A binder at this site on the Bacteroidota bleomycin resistance protein had to cover small nonpolar patches while accommodating the charged and polar groups around them, many of them lysines. All structures and effects on binding described here came from computational prediction, not laboratory measurement.

Target sequence: MLTDIIPKLPMRDKNVTRAFYIDKLGFKEIGDYEAYLMVRKDTIEIHFFEFKELNPKENYGQVYIRTNGIDDFYQTLLDYKIKIHPNGKLESKPWGQKEFSLLDPDTNLLTFGQSI

Starting minibinder, 74 residues: DDVDLFEGKPDTLEELETLAEELGYDAYVAPSSDDPNVLIAVLLLPDEGAVFWFYYKKVGDEYKLIEKIVYENQ

The predicted pose of the binder on its target:
Amino acid sequence: MLTDIIPKLPMRDKNVTRAFYIDKLGFKEIGDYEAYLMVRKDTIEIHFFEFKELNPKENYGQVYIRTNGIDDFYQTLLDYKIKIHPNGKLESKPWGQKEFSLLDPDTNLLTFGQSI
Amino acid sequence: DDVDLFEGKPDTLEELETLAEELGYDAYVAPSSDDPNVLIAVLLLPDEGAVFWFYYKKVGDEYKLIEKIVYENQ
């Protein structure tokens, strides 16, 4: 029986990733190992592997995160002065989801969605 | 173009933080994982398709720029 799936995303500097996900996005650190970081927010767990030679133009790291509090979360990020690209702004989509997206420091794409 | 404003400056961390505040950006700072004497300031400019990583090392009472890495999406 398979029980969970956990995304693994590249990072160039663990402390930079820690500062973004914990201090800006409100994740908590749940593990810190050599060249590896583990964070969680609510039931969502993300792992990061160190890749110092990462070319951000070649990073296709992405996650889709479902939430039931998308308006409040979006407003919290705006209050932290996290700029959202106009193409990733909070809006309702034709596929029945209210969504927004942002890039992390290593250009991983995070998309957040809530059923309309 | 806000990318141009950050490319020729800021020589110190204080200058970066001042410029970012004036333009409405947040330059968040973390100590380098590789060198405890280095601070990394990260600046996300999504409207410009750019991400800056500024590396500052303490020299006297200031943090002086020693390296800048920029990703620019054309």
């Amino acid at each position: 029986m398979l029980t969970d799936i956990i995304p693994k995303l590249p990072m160039r500097d663990k402390n930079v990733t820690r500062a973004f996900y914990i201090d800006k996005l409100g994740f908590k650190e749940i593990g810190d190992y050599e060249a590896y970081l583990m964070v969680r927010k609510d039931t969502i767990e993300i792992h990061f592997f160190e890749f110092k030679e990462l070319n951000p133009k070649e990073n296709y790291g992405q996650v889709y995160i479902r939430t039931n509090g998308i308006d409040d979360f979006y407003q919290t990020l705006l209050d932290y002065k996290i700029k959202i690209h106009p193409n990733g702004k909070l809006e309702s989509k034709p596929w029945g989801q209210k969504e927004f997206s942002l890039l992390d420091p290593d250009t991983n794409l995070l998309t957040f969605g809530q059923s309309i | 173009d806000d990318v141009d404003l950050f490319e020729g400056k800021p020589d110190t961390l204080e200058e970066l933080e001042t410029l970012a505040e004036e333009l409405g950006y947040d330059a968040y700072v973390a100590p380098s994982s590789d060198d405890p004497n280095v601070l990394i300031a990260v600046l996300l400019l999504p409207d410009e398709g750019a991400v800056f990583w500024f590396y500052y090392k303490k020299v006297g009472d200031e943090y002086k720029l020693i390296e800048k890495i920029v990703y620019e999406n054309q």

In the starting model, the binder's strands laid Tyr28, Ala30, Ile40, Val42 and Trp53 across a target surface that included Val16, Phe20 and Pro105. In the binder's loops, Ser33 hydrogen-bonded to target Asp13, while Asp26 and Asp34 formed salt bridges with target Lys24 and Lys52, respectively. Residues below belong to the binder unless assigned to the target.

In trial 1, swapping Tyr28Leu, Ser32Glu and Ser33Arg into the starting design severely impaired predicted binding. Leu28 retained the tyrosine's partners, but Glu32 brought a negative charge near target Asp13. Arg33 exchanged the serine's hydrogen bonds to target Asp13, Lys14 and Asn15 for a salt bridge with target Glu50, close to the like charge of target Lys52. Repulsion and lost hydrogen bonds may both have contributed, and the starting design remained the running best.

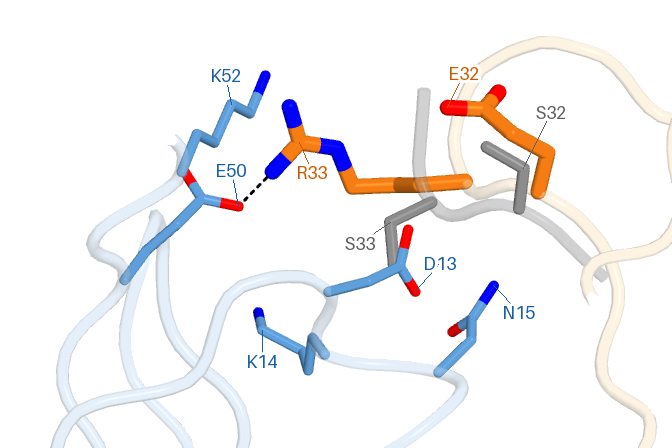
Ser33Arg and Ser32Glu, with old side chains gray, new ones orange, and target Asp13, Lys14, Asn15, Glu50 and Lys52 blue. Only one of the repeated predictions is pictured each time, with dashes for its possible hydrogen bonds; only those that persist from model to model count as bonds in the text.

The trial 2 variant, carrying Ile69Glu, Asn73Asp and Gln74Tyr, was predicted to bind more tightly than the running best. None of the replaced residues, on the fourth strand and the tail beyond it, had made steady contact. Glu69 now formed a salt bridge with target Arg12, Asp73 grazed target Lys57, and Tyr74 rested against target Leu103 and Thr107. Complementary charge and added packing plausibly shared the credit, and all three substitutions were carried forward.

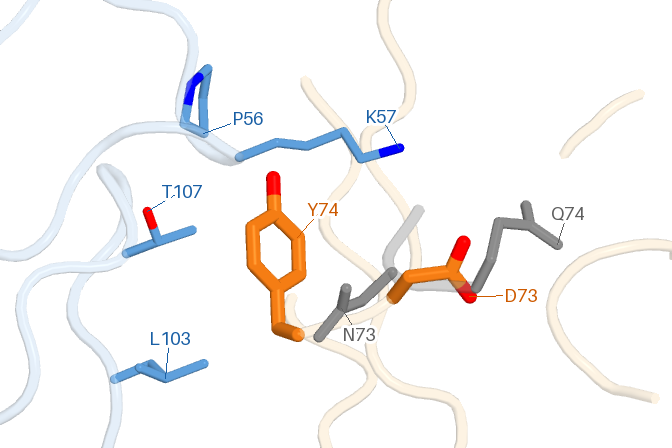
Gln74Tyr and Asn73Asp near target Lys57, Leu103 and Thr107, with the old binder laid onto the new pose.

With Glu7Lys in trial 3, predicted affinity went up. Neither side chain at this first-helix position made steady contact with the target, and Tyr71 lost a hydrogen bond to target Arg12. The contacts did not explain the gain. Lys7 joined the running best.

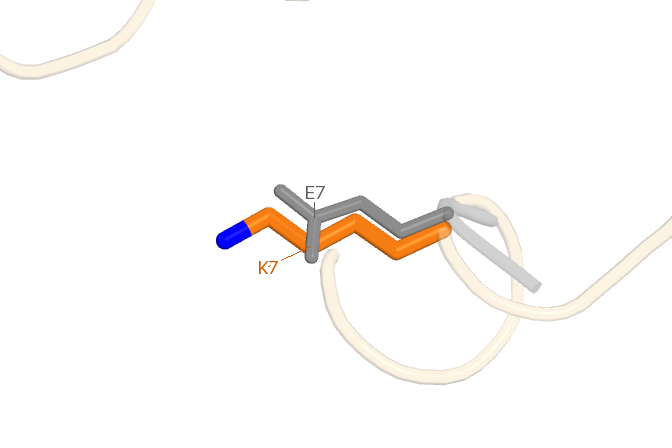
Glu7Lys, with no target residue close enough to be drawn.

Introduced in trial 4, Asp73Ser impaired modelled binding. The light contact between this tail position and target Lys57 disappeared, as did the packing of neighbouring Tyr74 against that lysine. The negative charge may have helped hold the tail near the target, and Asp73 was retained.

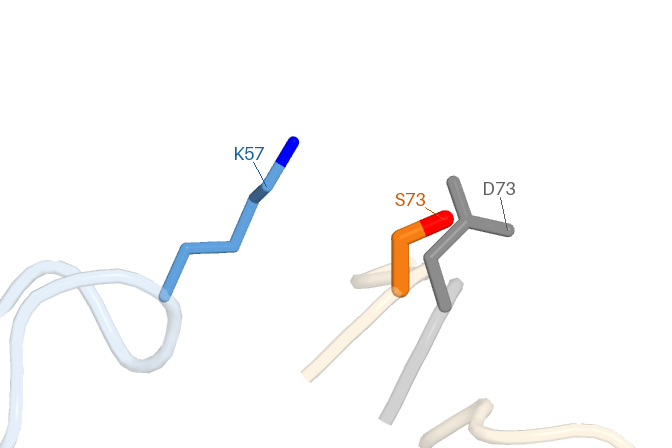
Asp73Ser beside target Lys57.

The Val42Leu, Leu44Arg and Glu72Asp variant of trial 5 was predicted to bind far less tightly than the running best. On the second strand, Leu42 lost the valine's contact with target Val16, while Arg44 gained hydrogen bonds to the backbone of target Leu103 and Asp104. Asp72 lacked the backbone hydrogen bond that Glu72 had made to target Lys57, and Tyr74 left target Lys57 and Thr107. The new bonds apparently could not offset these losses, and the set was discarded.

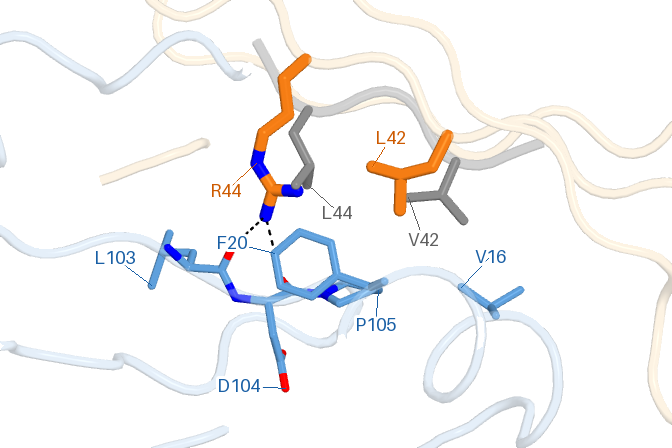
Leu44Arg and Val42Leu among target Val16, Phe20, Leu103, Asp104 and Pro105.

In trial 6, predicted affinity for the Tyr25Trp, Ser33Asp and Glu72Arg variant fell sharply. The original residues had engaged target Lys83, Asp13 and Lys57, respectively, but the variant could not be placed reliably on the target. Asp33 and Arg72 would each have faced a like charge in the earlier arrangement, although that explanation remained conjecture. None was kept.

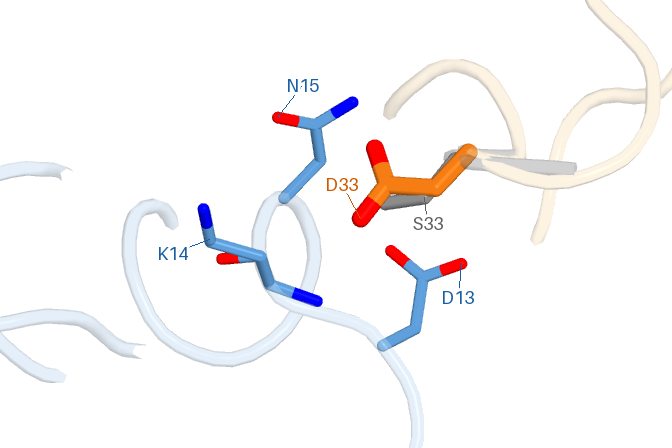
Ser33Asp near target Asp13, Lys14 and Asn15, with the variant laid onto the earlier design's pose.

Swapped into the running best in trial 7, Gly24Tyr, Tyr28Trp and Glu69Gln weakened predicted binding. Tyr24 made a backbone hydrogen bond to target Lys83, and the larger ring of Trp28 extended the first strand's packing to target Pro105. Neutral Gln69, however, gave up the salt bridge with target Arg12, which may have outweighed both additions. The running best stood.

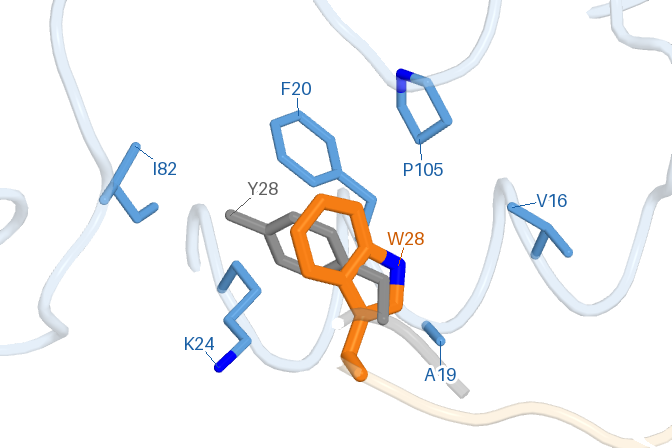
Tyr28Trp with target residues including Phe20, Lys24 and Pro105.

The Ile40Val variant of trial 8 was predicted to bind about as tightly as the running best. One carbon smaller, this second-strand residue kept its contact with target Val16 but no longer reached target Asp13, suggesting that the latter contact mattered little. Ile40 stayed.

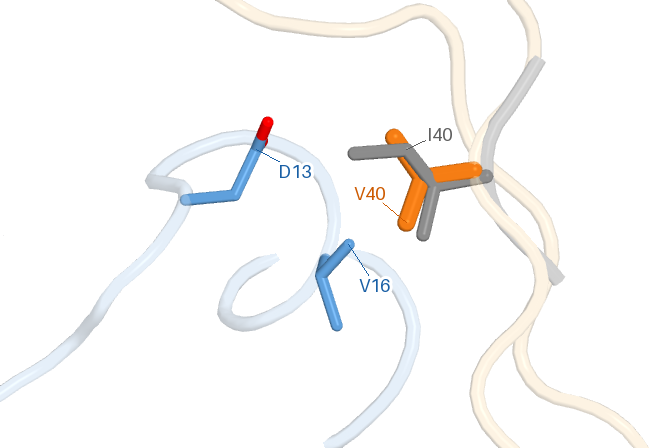
Ile40Val beside target Asp13 and Val16.

Predicted affinity went down with Tyr71Trp in trial 9. The tryptophan still lay against target Pro56 and Lys57 and also reached target Arg12. However, Glu72 lost its backbone hydrogen bond to target Lys57, and Tyr74 lost contact with target Thr107. The bulkier ring may have displaced the end of the fourth strand, and it was not adopted.

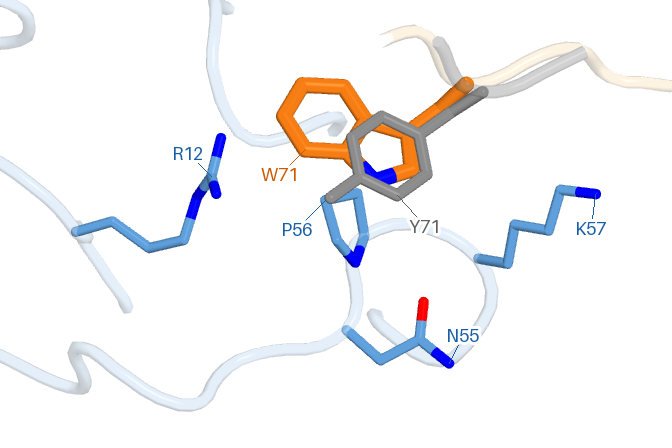
Tyr71Trp among target Arg12, Asn55, Pro56 and Lys57.

Introduced together in trial 10, Leu44Phe, Trp53Tyr and Glu72Met greatly impaired computed binding. Phe44 packed more extensively than the leucine, reaching target Phe20. On the third strand, Tyr53 engaged target Pro105 but surrendered the tryptophan's contacts with target Arg12, Asp13 and Val16, while Met72 only brushed target Lys57. Reduced central coverage and a looser tail were both plausible causes, and the set was dropped.

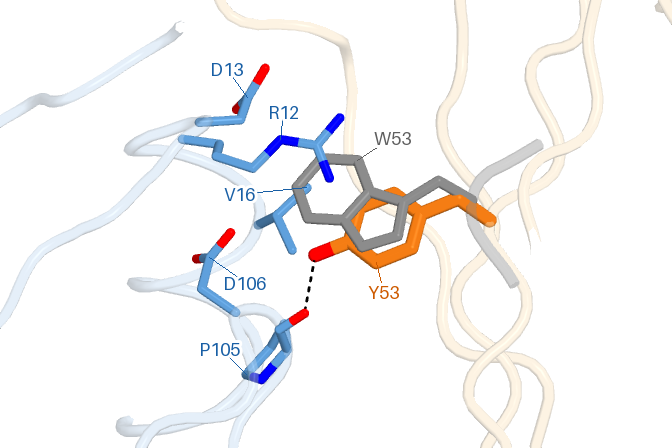
Trp53Tyr among target Arg12, Asp13, Val16, Pro105 and Asp106.

In trial 11, the Leu23Phe, Glu69Thr and Tyr71Arg variant was expected to bind much less tightly than the running best. Position 23, in the second helix, made no steady contact before or after. Arg71 added hydrogen bonds to target Pro56 and Thr107, but Thr69 lost the salt bridge with target Arg12, Glu72 its bond to target Lys57, and Tyr74 its packing against target Leu103 and Thr107. These losses probably dominated, and the variant was set aside.

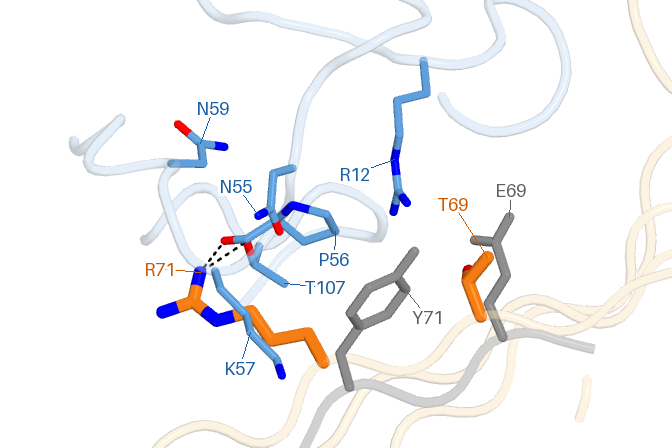
Tyr71Arg and Glu69Thr with target residues including Arg12, Pro56, Lys57 and Thr107.

Predicted affinity stayed about the same with Asp26Pro in trial 12. This loop position traded a salt bridge with target Lys24 for packing against target Lys83. Either the two interactions were comparable or neither contributed much, and Asp26 remained.

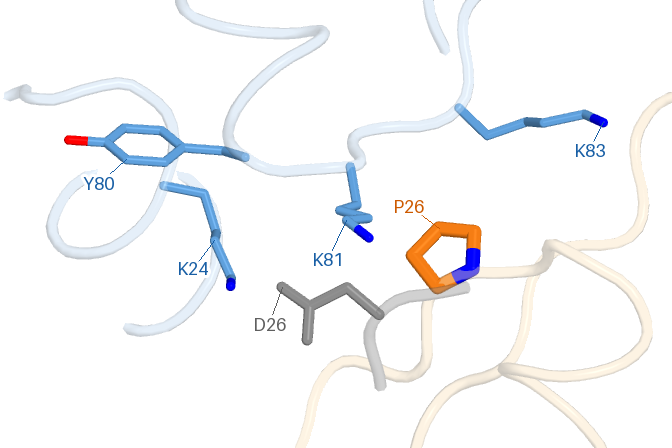
Asp26Pro near target Lys24, Tyr80, Lys81 and Lys83.

Swapped in for trial 13, Ser33Gln, Val42Met and Tyr74Asp strongly impaired predicted binding. Gln33 kept the backbone hydrogen bond to target Asp13 and reached target Glu50, but lost the serine's other bond to that aspartate. Met42 contacted target Phe20 instead of target Val16, and Asp74 retained none of the tyrosine's packing. The loss of nonpolar contact at the tail offered one likely reason, and none of the three was carried forward.

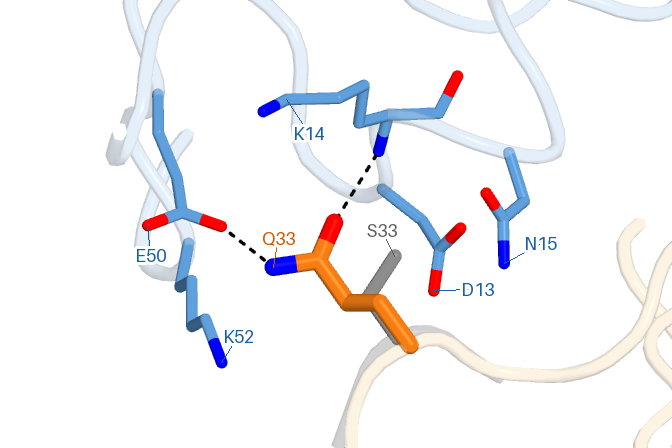
Ser33Gln among target Asp13, Lys14, Asn15, Glu50 and Lys52.

The Ala30Phe variant of trial 14 was modelled as binding far less tightly than the running best. The first-strand alanine had fitted against target Asn15 and Val16, whereas phenylalanine met target Val16 and Ala19. Farther away, Glu72 and Tyr74 both lost their hold on target Lys57. This suggested that the ring was too large for the space and shifted the binder. Ala30 was retained.

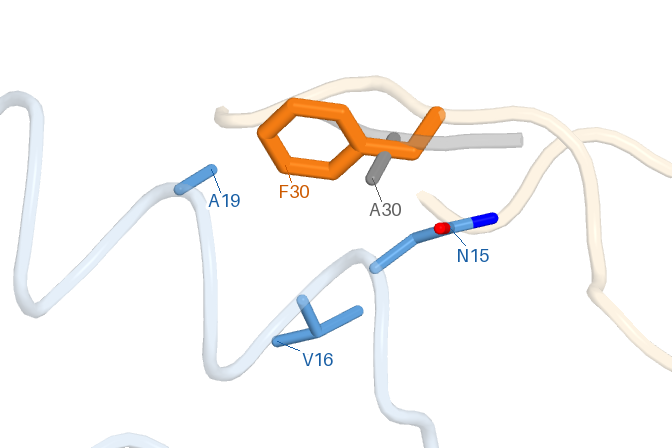
Ala30Phe beside target Asn15, Val16 and Ala19.

In trial 15, predicted affinity for the Leu44Ala variant went down. The leucine had only skimmed target Leu103, Asp104 and Pro105, and alanine made no steady contact. Tyr28 also lost its packing against target Lys24, and Tyr74 against target Lys57, so the leucine may have supported the surrounding interface. It stayed in place.

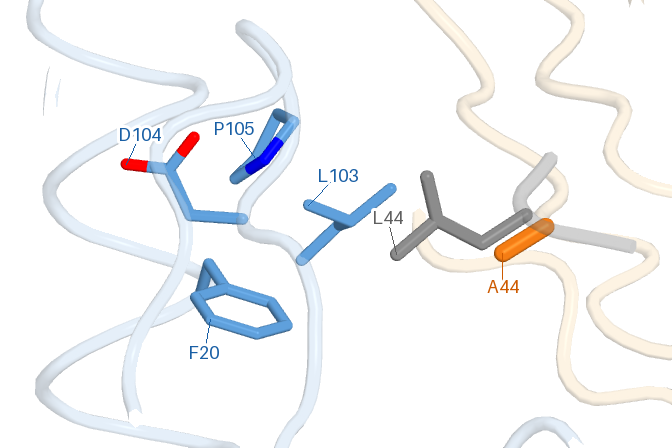
Leu44Ala near target Phe20, Leu103, Asp104 and Pro105.

Placed in the running best in trial 16, Ala30Ile, Leu44Arg and Glu72Asp severely weakened predicted binding. The binder adopted a different pose, with Ile30 against target Asp13 and Val16, and Arg44 paired with target Asp23 near the like charge of target Arg18. Asp72 had no steady contact. Crowding at position 30 may again have contributed, although its effect was not isolated, and the set was rejected.

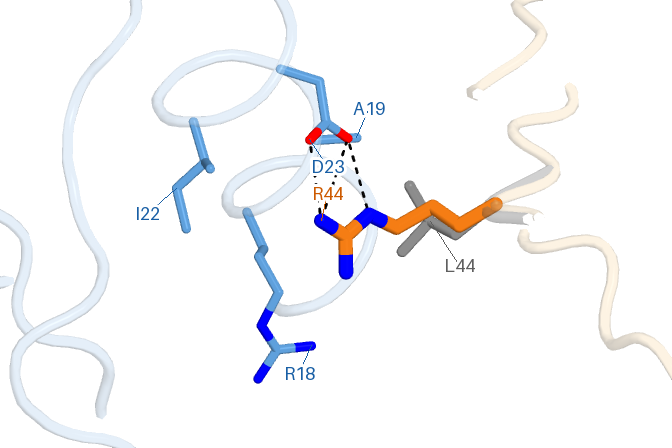
Leu44Arg near target Arg18, Ala19, Ile22 and Asp23, with the old binder laid onto the new pose.

The best design overall emerged from trial 3 and carried Glu7Lys, Ile69Glu, Asn73Asp and Gln74Tyr. Its interface was modelled with confidence, and it was predicted to bind more tightly than the starting design.

Final sequence: DDVDLFKGKPDTLEELETLAEELGYDAYVAPSSDDPNVLIAVLLLPDEGAVFWFYYKKVGDEYKLIEKEVYEDY

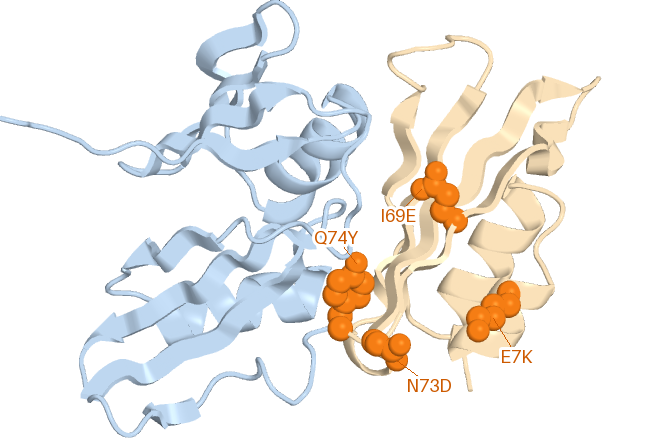
The whole final complex, with the target pale blue, the binder pale orange and side chains that differ from the start shown as orange spheres.

Overall, the predictions favored a closely fitted nonpolar centre over target Val16: a small residue at binder position 30, isoleucine or valine at 40, and leucine over alanine nearby at 44. Val42, Trp53, Tyr28 against target Phe20, and the short, hydrogen-bonding Ser33 beside target Asp13 also belonged to the favored interface, although they were replaced only in combinations. Toward the binder's end, the predictions favored acidic residues at 69 and 73 facing target Arg12 and Lys57, tyrosines at 71 and 74, and an intact backbone hydrogen bond from Glu72. Lys7 was preferred without an evident structural reason. The predictions disfavored extra bulk at 30 and 71 and, less certainly, like charges near target Asp13. New local contacts generally brought no predicted benefit when the tail lost its hold on target Lys57 and Thr107.